Tuning a nanobody against a Pseudoroseomonas glutathione peroxidase

The surface this nanobody covered on its target, a glutathione peroxidase from Pseudoroseomonas, was made up of several short strands, a helix and the loops around them. It mixed hydrophobic side chains with polar and charged ones, many of them acidic.

Target sequence, which may be a single domain of the protein: MSTDTPPDRLSSNPKSPHYDAAAIERGVGVRFKGVEKNNVDEYCVSEGWVRLTLGNSVDRKGNPMTMKLQGTVEPYFRDAG

Starting nanobody (VHH): QVQLVETGGGLVQAGGSLRLSCATSGFEFNFYRMGWYRQAPGKERELVASIRRGGPPKYADSVKGRFTISRDNAKNTISLEMNSLKPDDTAVYYCNIDTGRDPSSNNWGQGTQVTVSS

Here is the predicted structure of the unmutated complex.
């Protein structure tokens, strides 16, 4: 049973169909290629990618600039303590 | 590693205002509800406000209507605008994640002191 596993795909963008408020309320960490990855904006396990925000870079409309990296994705729910 | 750096505290008169800021790094900021906590001398740390991307903010009753939490998801920061400050708001203010459980002692920043004089 893997009912305590984050969704296959999760987006932090509330306008995305992959936004999942219940998952975010629990907190989701992401390992990418076996290493904890910061600034993840979206991921997909089955397709094997993460989307990362590029620090404080924004486009002319103020949206975060991102890049997509291919590789093994392992999301997990973060314990509070 | 996770880093949480609080700034913006100070001494203000009752009725005054302050804006706190929290710089975060080392975790997936946009996948967490973020919160502001405070700890007054001799009291336990308490959550006063929290916010998730795409959801409404939550506030403790003692600060509702006076404090406004916000987040900047491009900069991975959260802010707390505090208005109509009272002496009872005097505390060290901390930012951290809010998962509905008490955060462990090992991820707290230094905090920022807010002192409200009469």
């Amino acid at each position: 049973m893997s009912t305590d596993t984050p969704p296959d795909r999760l987006s932090s963008n509330p306008k995305s169909p992959h936004y999942d408020a219940a998952a975010i309320e629990r907190g989701v960490g992401v390992r990418f290629k076996g290493v904890e990855k910061n600034n993840v904006d979206e991921y997909c396990v089955s397709e094997g990618w993460v989307r990362l925000t590029l620090g404080n870079s924004v486009d002319r409309k103020g949206n975060p600039m991102t890049m997509k990296l291919q590789g093994t994705v392992e999301p997990y729910f973060r314990d509070a303590g | 590693q996770v880093q949480l750096v609080e700034t913006g505290g100070g001494l203000v008169q009752a009725g005054g205002s302050l804006r706190l800021s929290c710089a975060t790094s080392g975790f997936e900021f946009n996948f967490y509800r973020m919160g502001w906590y405070r700890q007054a001398p001799g009291k336990e740390r308490e959550l006063v406000a929290s916010i998730r991307r795409g959801g409404p903010p939550k506030y403790a009753d003692s600060v509702k209507g006076r404090f406004t939490i916000s987040r900047d998801n491009a900069k991975n920061t959260i802010s707390l605008e505090m208005n109509s400050l009272k002496p009872d708001d005097t505390a060290v203010y901390y930012c951290n994640i809010d998962t509905g459980r008490d955060p462990s002692s090992n991820n707290w920043g230094q905090g920022t002191q807010v002192t409200v004089s009469s």

Nothing here rests on binding measurements, as all structures and outcomes were computed. Residues are numbered sequentially along each chain, without an antibody numbering scheme. Each variant was made from the running best and compared with it, beginning with the starting nanobody.

The first swap, S104P, replaced a CDR3 serine that had no consistent contact with the target. Predicted binding was much weaker, and the variant could not be placed reliably on the target. No lost contact explained this. Proline restricts the backbone and removes an amide hydrogen, so it may have disturbed the shape of the loop.

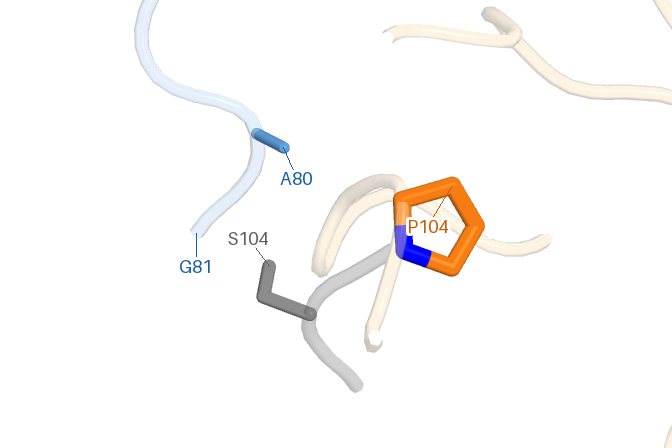
S104P laid onto the earlier pose near target Ala80 and Gly81, with the old side chain gray, the new one orange and target residues blue. These views use one predicted model apiece and draw its polar contacts as dashes; the text goes by what most predictions agree on, which may be fewer bonds.

F31H changed a CDR1 phenylalanine that lay against target Leu10, Ser12, Val28, Val30, Val40, Asp41 and Tyr43, with a hydrogen bond between its backbone and that of Val28. The swap was predicted to be severely damaging, and no dependable binding geometry emerged. Histidine keeps a flat ring, but it was probably too small and polar for this largely hydrophobic pocket.

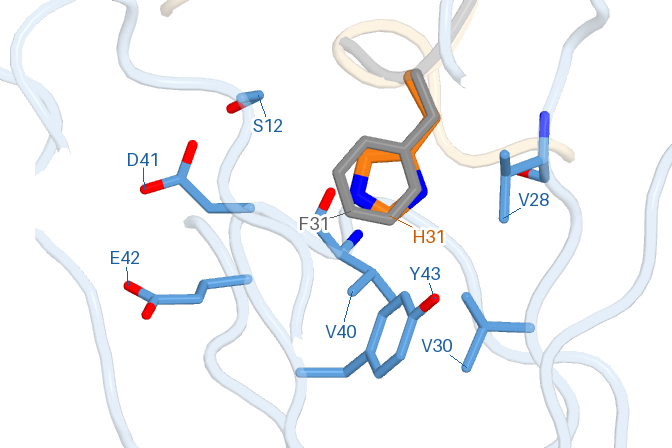
F31H overlaid on the earlier pose, among target residues including Val28, Val30, Val40 and Tyr43.

In CDR2, R53H replaced an arginine that hydrogen-bonded to target Ser12, rested against Pro14 and formed a salt bridge with Asp41, while its backbone bonded to Tyr19. The modelled interface deteriorated sharply, leaving the binder's placement uncertain. Histidine is shorter and mostly neutral, so it likely supplied neither the reach nor the charge of arginine.

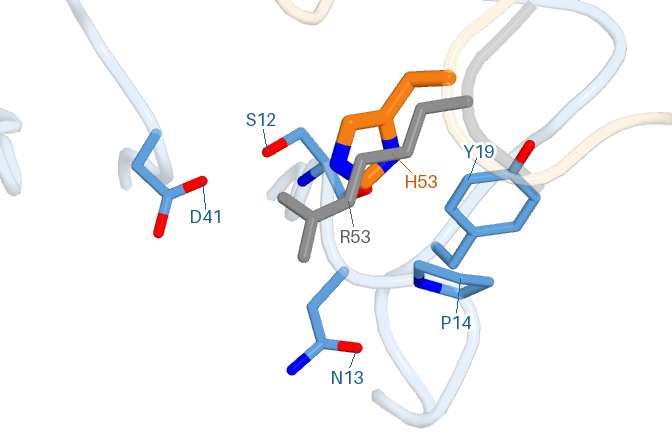
R53H overlaid on the earlier pose, with target Ser12, Pro14, Tyr19 and Asp41.

Next door, G54E put a glutamate in place of a CDR2 glycine that only grazed target Pro14 and Tyr19. This was predicted to destabilize the complex greatly, and there was no trustworthy model from which to read new contacts. The loop may have needed glycine's backbone freedom, or a charged side chain may have fitted poorly so close to the target.

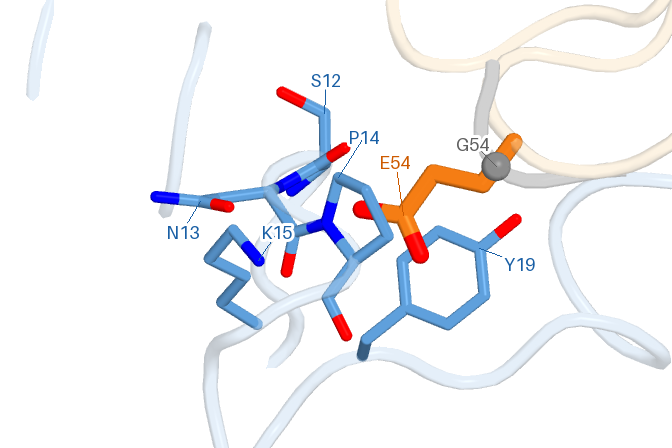
G54E laid onto the earlier pose beside target Pro14, Lys15 and Tyr19.

F31I returned to the binder's Phe31, exchanging the ring that sat among target Leu10, Val28, Val30, Val40 and Tyr43 for a branched aliphatic group. Predicted binding came out far weaker, without a well-defined bound arrangement. Taken with the histidine result, this suggested that the pocket needed phenylalanine's size and shape as well as its hydrophobicity.

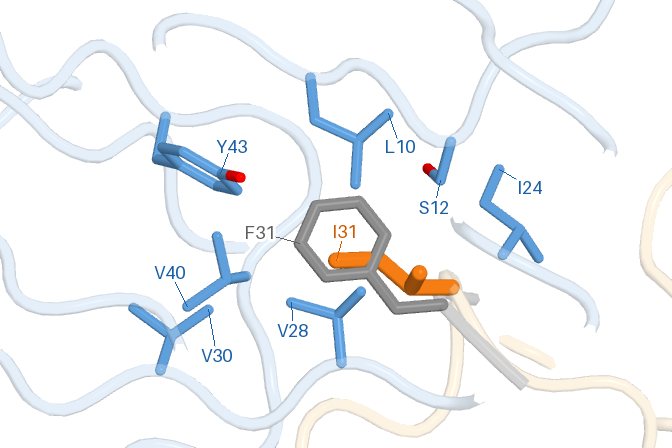
F31I with target Leu10, Val28, Val30, Val40 and Tyr43.

Y32T trimmed a CDR1 tyrosine that leaned on target Gly27, Val28 and Arg78. The swap was predicted to be advantageous, and this variant became the running best. Thr32 only brushed those residues and target Ile24. Meanwhile the binder's Glu28 left target Gly29 and Val30 and gained hydrogen bonds to Asn38 and Asn39. Removing the bulky ring may have let CDR1 settle more comfortably along that target loop.

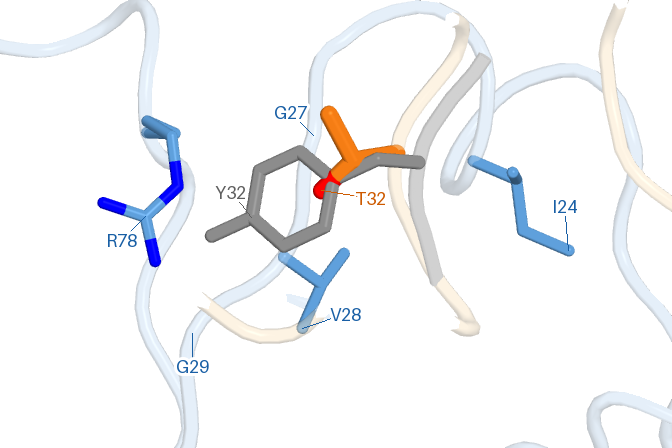
Y32T beside target Ile24, Gly27, Val28 and Arg78.

On that background, E28D shortened the CDR1 glutamate, which now lay along target Asn38, Asn39 and Val40 and hydrogen-bonded to each. The modelled interface improved, and the swap was carried forward with Y32T. Asp28 kept contact with Asn38 and Val40, including the bond to the Val40 backbone. Binder Asn30 and Phe31 gained contact with target Asp41, and binder Thr99 with target Arg26, although Phe31 left target Ile24 and binder Asn76 lost a bond to target Asn39. The shorter acid plausibly drew CDR1 closer while holding the same backbone anchor.

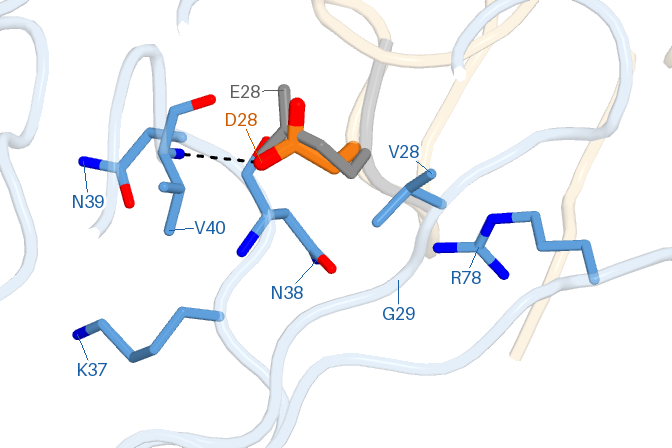
E28D with target Lys37, Asn38, Asn39 and Val40.

R53K revisited the CDR2 arginine, which in the running best touched and hydrogen-bonded to target Ser12 and bonded through its backbone to Tyr19. Predicted binding was stronger, so lysine joined the running best. Lys53 made the same contacts, which therefore did not explain the gain. A slimmer side chain that kept the positive charge may simply have been easier to accommodate.

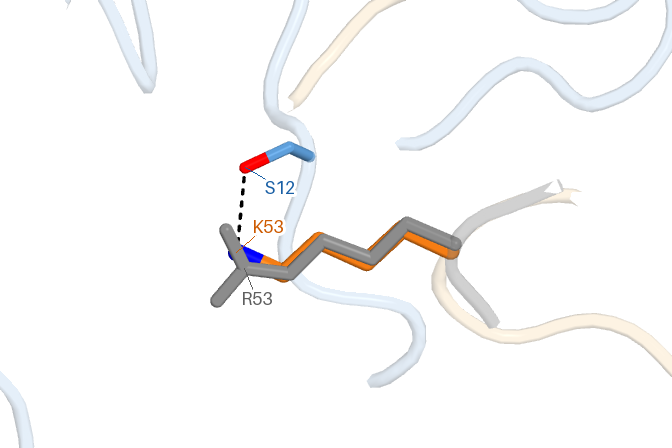
R53K next to target Ser12.

K53Q then put a neutral amide in place of that lysine, the partner of target Ser12 and Tyr19. The change was predicted to be highly damaging. Gln53 still touched Ser12 and kept the backbone bond to Tyr19, but the hydrogen bond to Ser12 disappeared, and a new contact between binder Phe27 and target Arg78 did not compensate. With histidine also faring poorly, the position seemed to favor a long, positively charged hydrogen-bond donor.

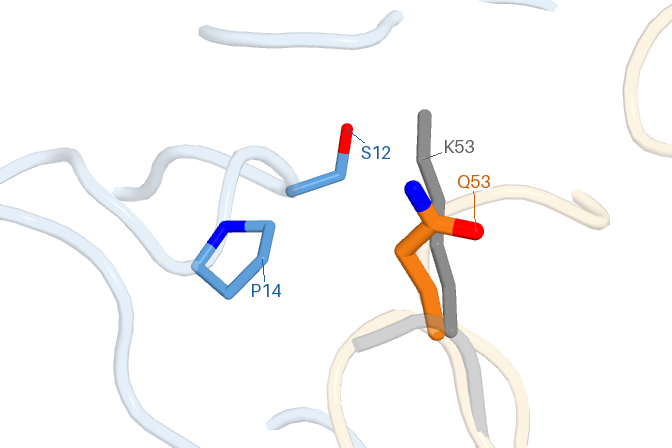
K53Q near target Ser12 and Pro14.

F27P altered a CDR1 phenylalanine that made only glancing contact with target Asn38 and Arg78. The modelled interface deteriorated badly. Pro27 still skimmed Asn38, but binder Asp28 lost its contact and hydrogen bond with target Val40, and binder Asn30 came away from target Asp41. Proline probably reshaped the loop, so that the cost fell on its neighbors.

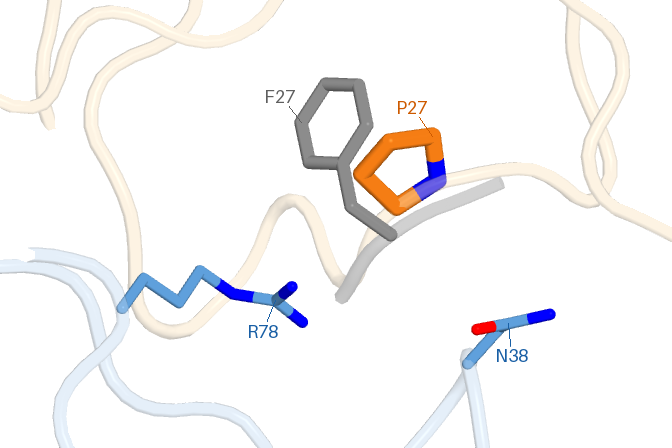
F27P with target Asn38 and Arg78.

With R33Y, an aromatic ring replaced the CDR1 arginine that formed a salt bridge with Glu25 on the target helix. Much weaker binding was predicted, and the nanobody found no convincing position. Tyrosine can donate a hydrogen bond but has no positive charge, so loss of the ion pair was the likeliest cause.

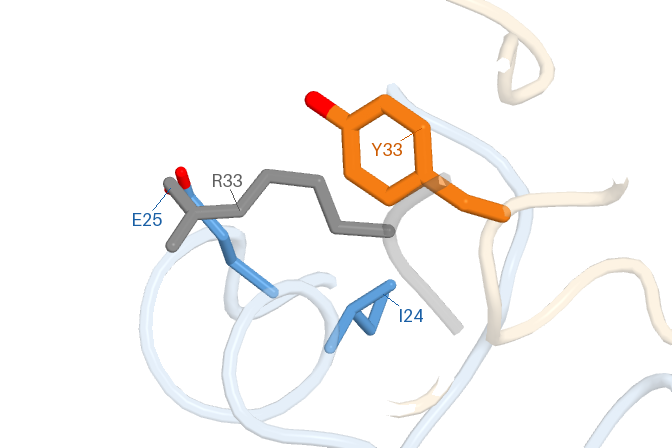
R33Y beside target Ile24 and Glu25.

R101K exchanged one basic residue for another in CDR3, where the arginine rested against target Asp79. The swap was predicted to be tolerated, with essentially no change, and the running best kept arginine. Lys101 held the contact and added a salt bridge to Asp79. That pairing may have been worth little because water competes well for charges at the edge of an interface.

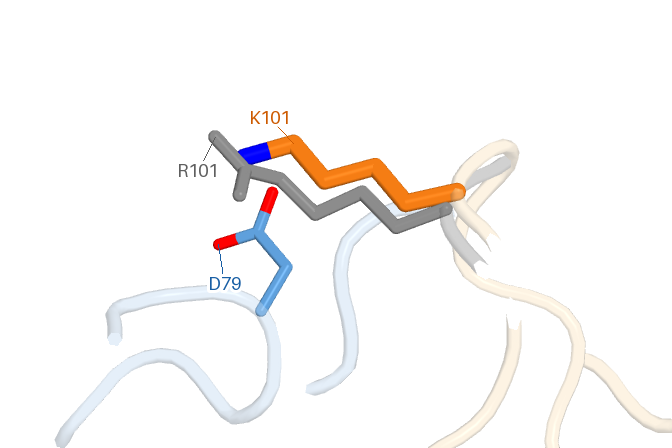
R101K next to target Asp79.

F31K introduced a charge where the binder's phenylalanine filled the pocket lined by target Leu10, Val28, Val30, Val40 and Tyr43. It was predicted to destabilize the complex severely, and no reliable bound model resulted. Burying an ammonium group among nonpolar side chains is costly, and like histidine and isoleucine, lysine presumably could not match the packing of the phenyl ring.

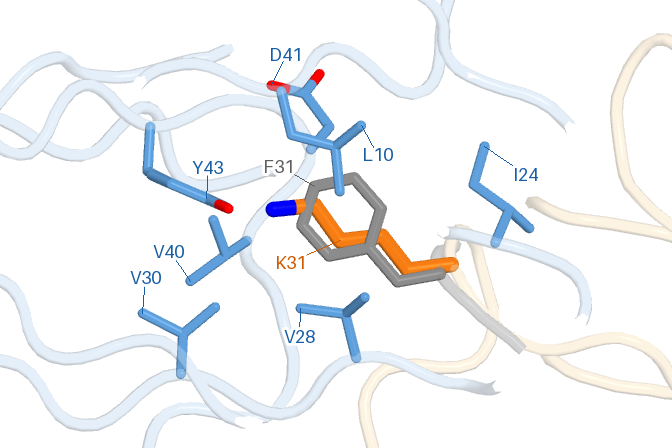
F31K laid onto the earlier pose, with target Leu10, Val28, Val30, Val40 and Tyr43.

In CDR3, T99K lengthened a threonine that touched both Arg26 and Asp79 of the target. Predicted binding became far weaker. Lys99 stayed against Arg26 but lost Asp79, while binder Phe31 regained contact with target Ile24. Although an acid was nearby, the lysine formed no salt bridge, and its bulk or its repulsion from Arg26 may have been responsible for the result.

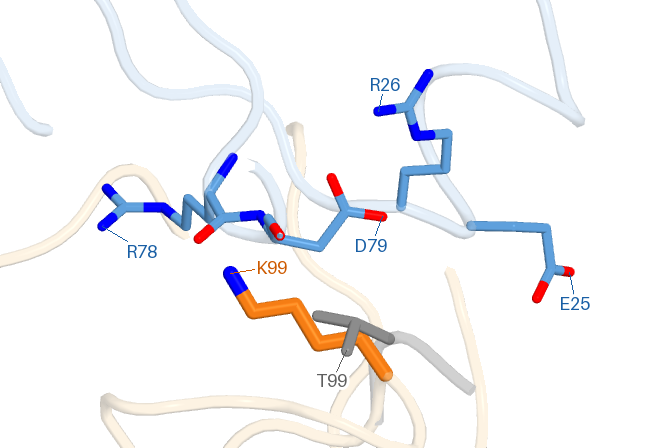
T99K among target Glu25, Arg26, Arg78 and Asp79.

D28Y placed a large ring where the CDR1 aspartate touched target Asn38 and hydrogen-bonded to the Val40 backbone. This was predicted to be damaging, though less so than the other setbacks. Tyr28 lay against target Thr53 instead. Binder Asn30 lost contact with target Asp41 and binder Lys53 lost its bond to target Ser12, while binder Lys58 gained a salt bridge with target Glu25. Giving up the compact backbone anchor apparently shifted the nanobody on the surface.

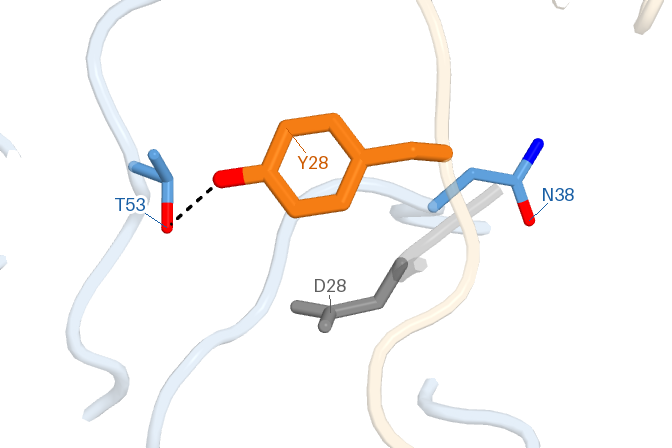
D28Y, with the old binder laid onto the new pose, near target Asn38 and Thr53.

R52T shortened a CDR2 arginine that hydrogen-bonded to target Tyr19, stretched across Ala21 and Ile24 and formed a salt bridge with Glu25. A large deterioration of the modelled interface followed. Thr52 still touched Ile24 and Glu25, but the salt bridge and the links to Tyr19 and Ala21 were gone, and binder Thr99 lost target Asp79. Arginine's length and charge probably both served to span the helix.

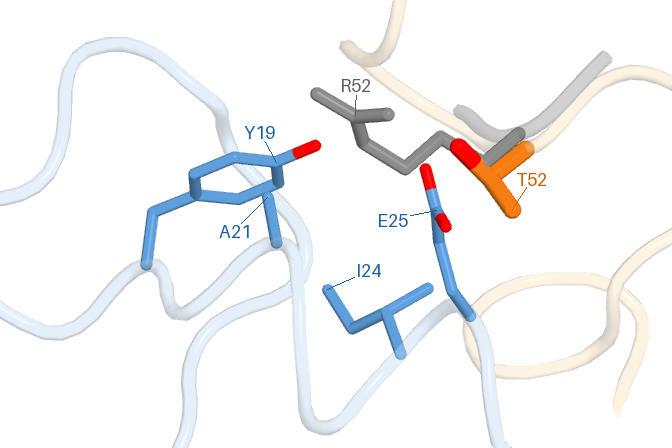
R52T with target Tyr19, Ala21, Ile24 and Glu25.

The best design overall was Y32T+E28D+R53K. Its interface was modelled with confidence, and its predicted binding was much stronger than that of the starting nanobody.

Final sequence: QVQLVETGGGLVQAGGSLRLSCATSGFDFNFTRMGWYRQAPGKERELVASIRKGGPPKYADSVKGRFTISRDNAKNTISLEMNSLKPDDTAVYYCNIDTGRDPSSNNWGQGTQVTVSS

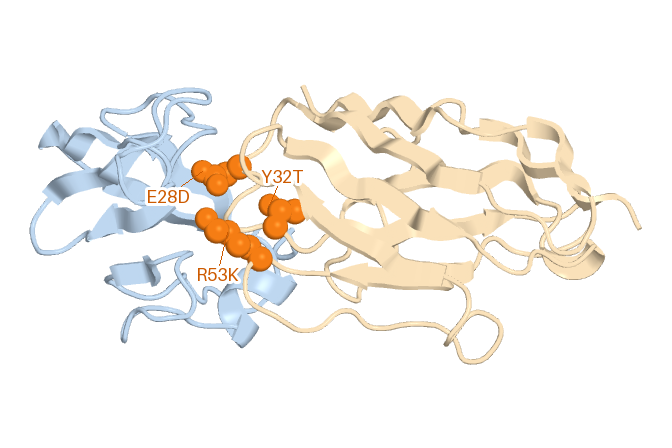
The whole final complex, with the target pale blue, the binder pale orange and side chains that differ from the start as orange spheres.

For this target, the predictions favored an interface carried mainly by CDR1 and CDR2, with binder Phe31 in the hydrophobic pocket. They also favored arginines at binder positions 33 and 52, facing target Glu25, and a long cationic residue at 53 to bond with target Ser12, lysine doing better than arginine. Smaller residues were preferred at binder position 28, where aspartate held the target's Val40 backbone, and at 32, where threonine beat tyrosine despite touching less. In CDR3, threonine was preferred to lysine at 99, beside target Arg26, while 101 accepted either arginine or lysine.

The predictions argued against replacing the binder's Phe31, even with another ring or hydrophobe, and against removing the positive charge at 33, 52 or 53. They also disfavored a bulky ring at 28, glutamate at 54 and proline at 27 or 104. Positions 27, 54 and 104 hardly touched the target, which suggested that a binder for this surface needs its loop shapes preserved as well as its contact residues.